Target, an HTH LuxR-type domain-containing protein from Sandaracinus amylolyticus: MDMGASTHGDGAAAERVVAHLAARVGLNDIERRVIALSLAGVAPEALPAQLGVDPSLAAAAIRVACVRLEIDSVSEVWRLVRGDLQD

Starting binder, a nanobody numbered sequentially along its chain: QVQLQESGGGLVQAGGSLRLSCAASGNISTFLLMGWYRQAPGKEREFVAGIRIDDYLKYADSVKGRFTISRDNAKNTVYLQMNSLKPEDTAVYYCAVRTFGSRRSGDRGYYWGQGTQVTVSS

The site combines a hydrophobic helical patch (target Val17, Leu21, Leu80), a polar rim (Arg16, His20, Arg24, Glu70) and a C-terminal tail (Asp84 to Asp87). All structures and outcomes here are computed, not measured. Each mutant changes the binder and is compared with the incumbent, the best design so far.

We begin with N27R/G101Q. In CDR1, Asn27 hydrogen-bonds to target Glu70; in CDR3, Gly101 grazes target Leu69 to Ile71 and Leu80. According to the structural model, the pair decreases binding. No reliable pose emerges, so neither change can be singled out.

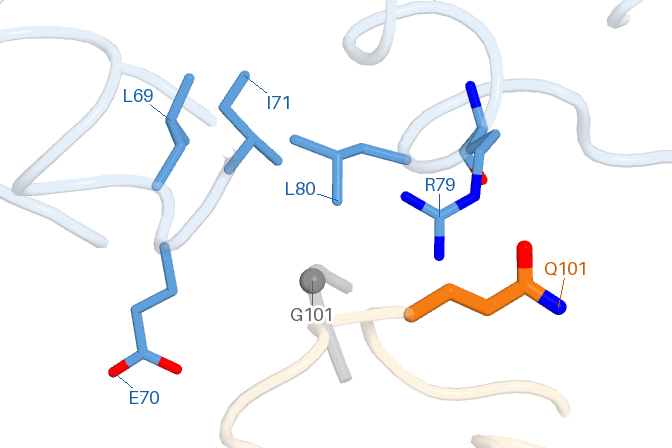
G101Q near target Leu69, Glu70, Ile71 and Leu80, with the old side chain gray, the new one orange and the target blue. These views use one predicted model apiece and draw its polar contacts as dashes; a bond that most other predictions lack is treated as absent in the text.

F100L alters a CDR3 ring resting on target Leu21 and Leu80. Once it is introduced, the binder is predicted to be neither tighter nor weaker. The pose shifts, and Leu100 meets Leu21 and Leu69; new packing by binder Leu32, Leu33 and Tyr37 may compensate for the smaller side chain.

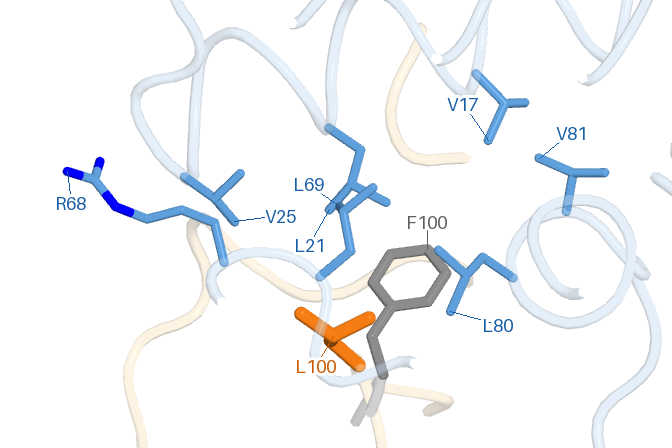
F100L among target Leu21, Leu69, Leu80 and Val81.

D55E lengthens a CDR2 residue with no steady target contact. The computed consequence for complex formation is essentially nil. Although the pose moves, Glu55 finds no partner either, which probably explains the tolerance.

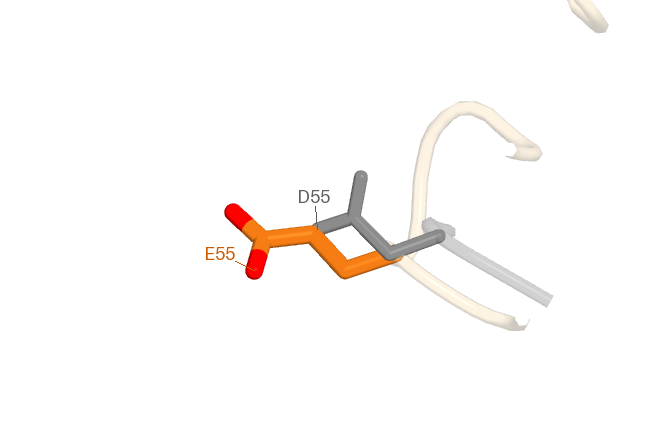
D55E, with no target residue close enough to draw.

In D54E/Y110F, Asp54 of CDR2 starts out salt-bridged to target Arg16 and packed against Val17 and His20, while Tyr110 of CDR3 brushes target Asp87. The changes hurt predicted binding, and the pose becomes uncertain. Glutamate keeps the charge but may be too long here, though the lost tyrosine hydroxyl could also matter.

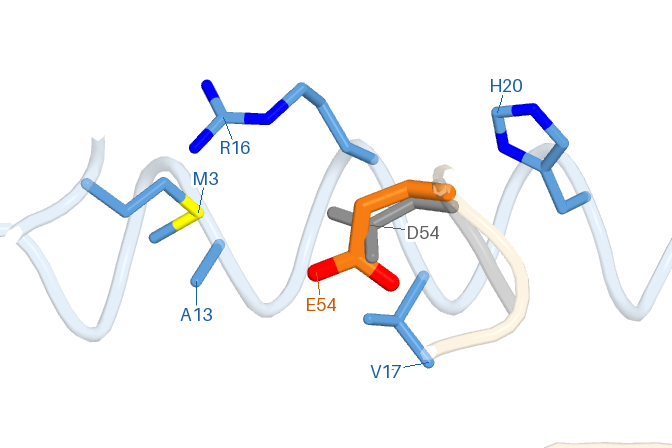
D54E, laid onto the earlier pose, near target Arg16, Val17 and His20.

L32F/F100R replaces Leu32 of CDR1, which lies against target Leu85, and Phe100, on target Leu21 and Leu80. If we introduce both, we expect looser binding. The model cannot place this binder confidently; burying arginine's charge among leucines is a plausible cause.

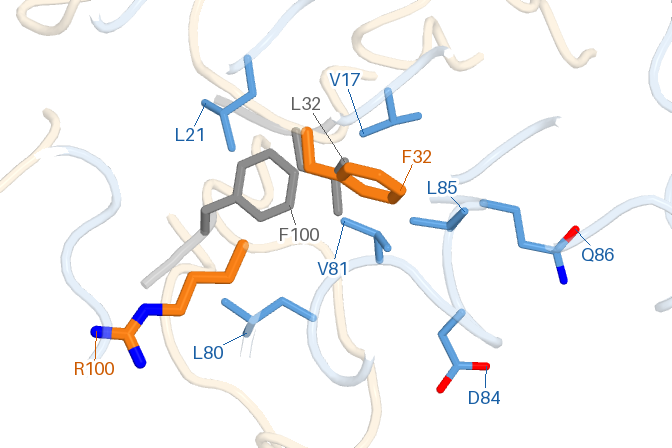
L32F/F100R, laid onto the earlier pose, near target Leu21, Leu80 and Leu85.

L33V/D54V changes Leu33, another CDR1 partner of target Leu85, and Asp54, the partner of target Arg16. In this variant, the modelled interaction is weakened, with no dependable pose. Valine cannot form the salt bridge, but the shorter side chain at 33 may share responsibility.

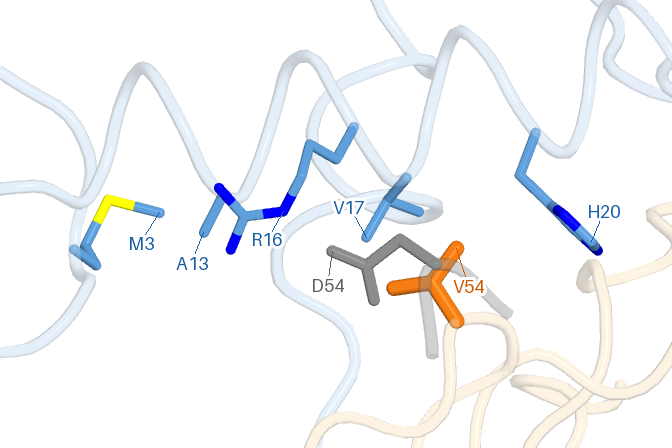
D54V near target Arg16, Val17 and His20.

R52K concerns a CDR2 arginine that contacts target Val17 and Leu85 and sits near the like-charged Arg16. According to the model, it decreases binding and leaves the pose unresolved. Since lysine is also positive, arginine's reach or flat guanidinium group probably matters.

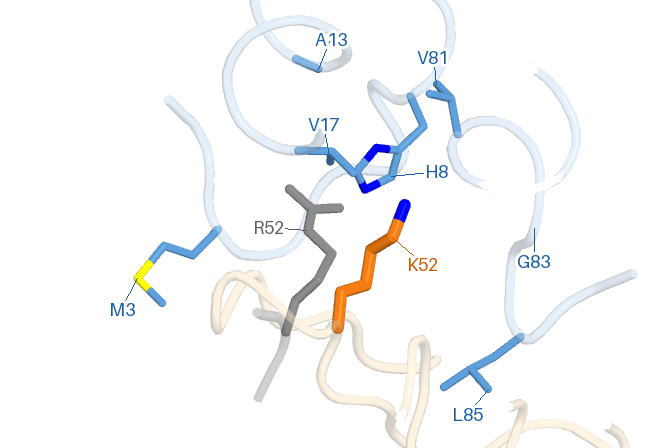
R52K near target Val17 and Leu85.

I28M changes a CDR1 residue that only skims target Arg24. With it, predicted binding is about as tight as before. The pose shifts, but Met28 remains just as peripheral, so this side chain seems to contribute little.

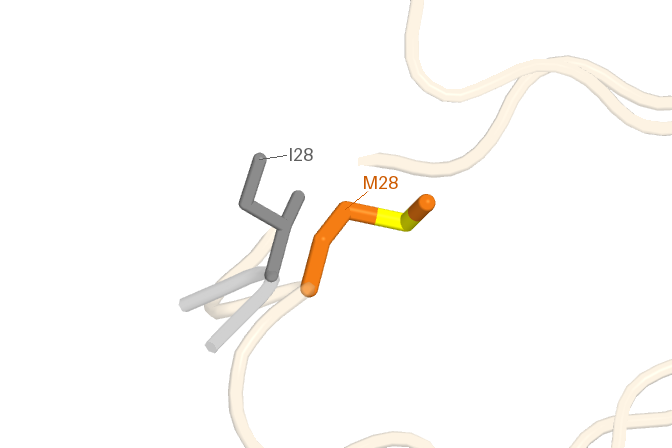
I28M, with no target residue within drawing range.

Next, L32F alone replaces the leucine against target Leu85. The computed result is a gain in binding, and this mutant becomes the incumbent. Phe32 packs against target Val17 and Asp84, and in the shifted pose binder Ser102 hydrogen-bonds to target Glu70 and Glu76. The larger ring probably fills the space between helix and tail better. This also points to Arg100 as the liability in L32F/F100R.

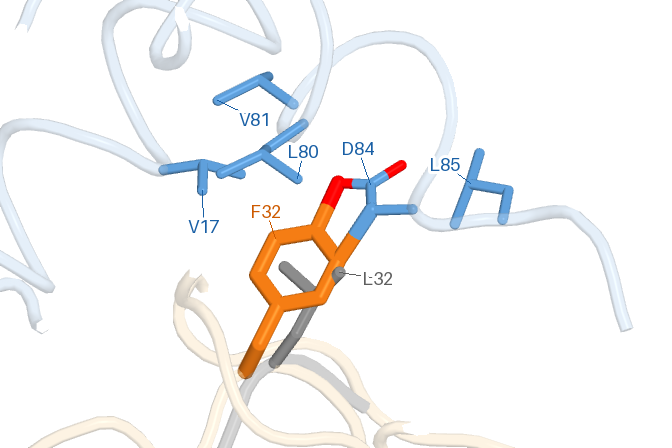
L32F near target Val17, Asp84 and Leu85.

F31L/L33W alters two CDR1 residues now making only slight contact: Phe31 with target Leu21 and Arg24, and Leu33 with target Asp84. Together the changes greatly help predicted binding, and both join Phe32 in the new incumbent. Leu31 stays marginal, whereas Trp33 packs against target Asp84 and Leu85 and hydrogen-bonds to the Gly83 backbone. Binder Ser29, Tyr37 and Lys58 gain hydrogen bonds to target Arg24, Leu85 and Gln86, respectively, while Asn27 loses its bond to Glu70. Tryptophan's broad ring and NH donor seem well suited to the tail, although its effect is not separated from that of Leu31.

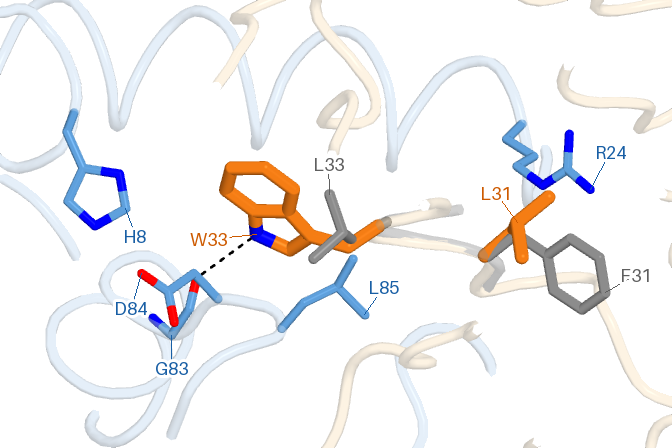
F31L/L33W near target Arg24, Gly83, Asp84 and Leu85.

Y56Q/G101S changes Tyr56 of CDR2, which now rests on target His8, and Gly101, lightly touching the target loop around Glu70. If we introduce these, the model shows looser binding. Ser101 gains a hydrogen bond to the Glu70 backbone, but Gln56 leaves His8 and merely grazes Arg16. Lost ring packing or lost glycine flexibility may outweigh the new bond.

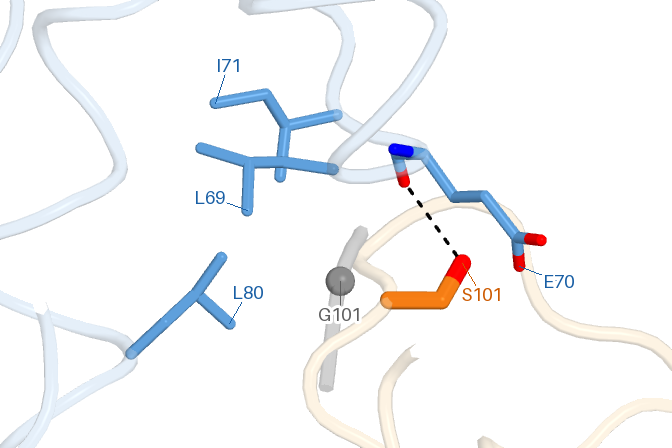
G101S beside target Leu69, Glu70, Ile71 and Leu80.

F32L removes a ring that now contacts target Val17, Val81 and Gly83. In this variant, the predicted interaction is greatly weakened. Leu32 hardly reaches Val17, the pose shifts, and binder Trp33 loses its contacts with Gly83 and Asp84. Phe32 thus appears both to fill space and to position its neighbor.

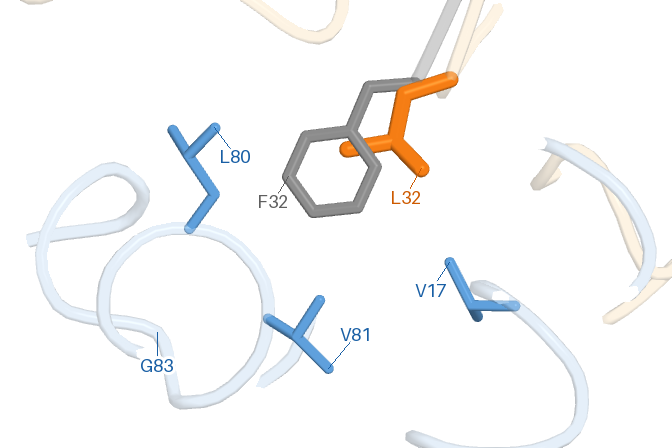
F32L near target Val17, Val81 and Gly83.

R103Y/Y110K changes two CDR3 residues. Arg103 forms a salt bridge with target Asp72 and hydrogen bonds to the backbone of Glu70 and Ile71; Tyr110 bonds to the target's Asp84 backbone and packs against Leu85. According to the model, the pair leaves binding roughly unaffected. Tyr103 only brushes Leu80, while Lys110 retains the Leu85 packing and bonds to that residue's backbone. Binder Asn73 also gains a hydrogen bond to target Arg24. The contacts do not readily explain why losing so much at 103 costs so little.

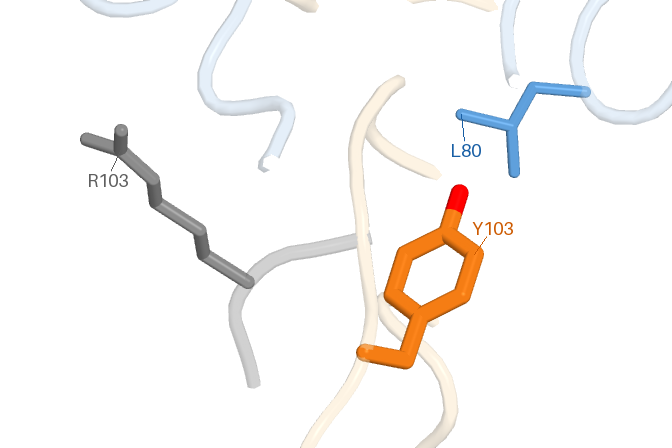
R103Y near target Leu80, with the old binder laid onto the new pose.

R103S replaces the same arginine, anchored at target Glu70 to Asp72, on its own. Once it is introduced, the binder is predicted to be far weaker. Ser103 makes only glancing contact with Leu80, and binder Phe32 and Trp33 lose part of their hold on target Val81, Gly83 and Leu85. Arg103 probably steadies the wider interface. Tyrosine's bulk or the accompanying Lys110 may have compensated in the preceding mutant.

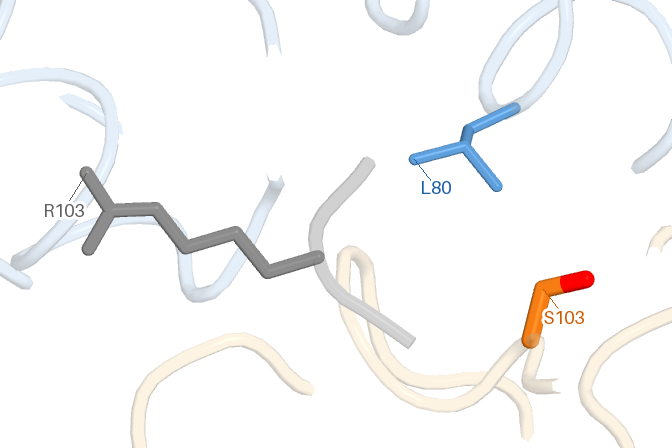
R103S near target Leu80, with the old binder laid onto the new pose.

We return to F100L, with Phe100 now contacting target Leu21, Leu69, Leu80 and Val81. This time the computed consequence is a large loss of binding. Leu100 reaches Ile71 but loses Val81; binder Arg98 loses its salt bridge to target Asp87, and Ser29 its bond to Arg24. A change that was neutral earlier is now costly, perhaps because the incumbent's pose depends more on filling this patch completely.

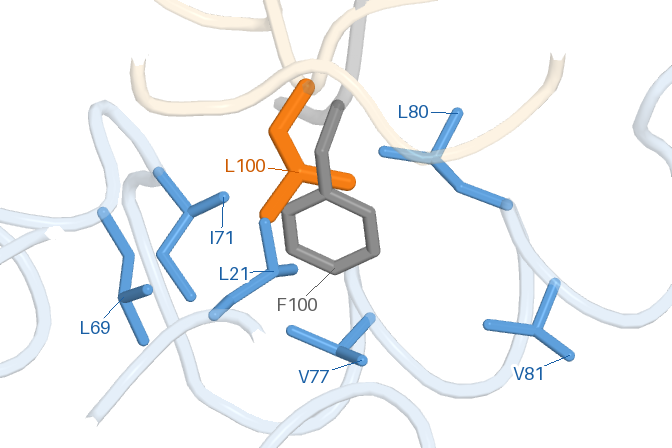
F100L among target Leu21, Leu69, Ile71, Leu80 and Val81.

W33L/Y56E removes the rings that contact target Gly83 to Leu85 and His8, respectively. These changes hurt predicted binding. In a shifted pose, Leu33 meets target Met3 and Ala5 instead of the tail, Glu56 scarcely touches Ala5, and binder Tyr37 and Phe47 lose their contacts with target Leu85 and Gln86. This fits a role for Trp33 in holding the tail, but Glu56 could contribute to the loss.

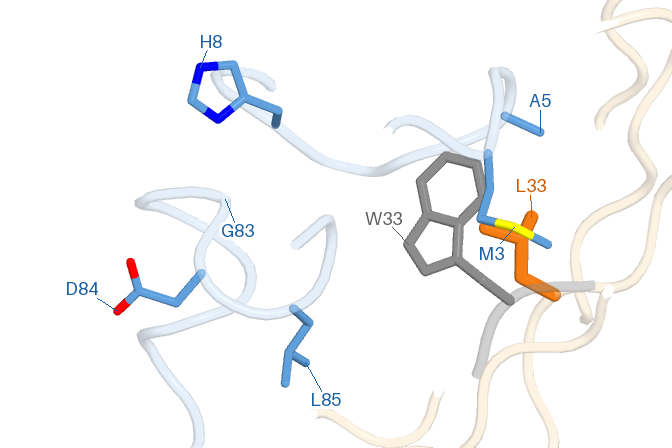
W33L near target Met3, Ala5 and Gly83 to Leu85.

The best design overall carries F31L/L32F/L33W. Its modelled interface is confident, and its predicted binding is far better than that of the starting binder.

Final sequence: QVQLQESGGGLVQAGGSLRLSCAASGNISTLFWMGWYRQAPGKEREFVAGIRIDDYLKYADSVKGRFTISRDNAKNTVYLQMNSLKPEDTAVYYCAVRTFGSRRSGDRGYYWGQGTQVTVSS

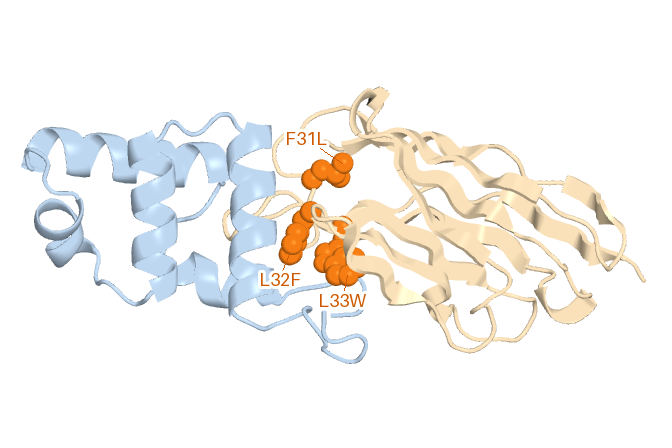
The final complex, with the target pale blue, the binder pale orange and the changed side chains as orange spheres.

For this target, the predictions favor aromatic bulk across the hydrophobic patch and tail: binder Phe32 against target Val17 and Val81, Phe100 against Leu21, Leu69, Leu80 and Val81, and probably Trp33 along Gly83 to Leu85. Binder Ile53, never varied, covers target Val17, His20 and Leu21. Around this core, they favor Arg52 on target Val17 and Arg103 at target Asp72, although Tyr103 is tolerated together with Lys110. Evidence from paired changes also suggests keeping Asp54 opposite target Arg16, Tyr56 on target His8, and Gly101. Binder positions 28 and 55 accepted conservative changes in the starting design. The predictions argue against leucine at 32 or 100 in the final interface, lysine at 52, serine at 103 and, less directly, a positive charge at 100.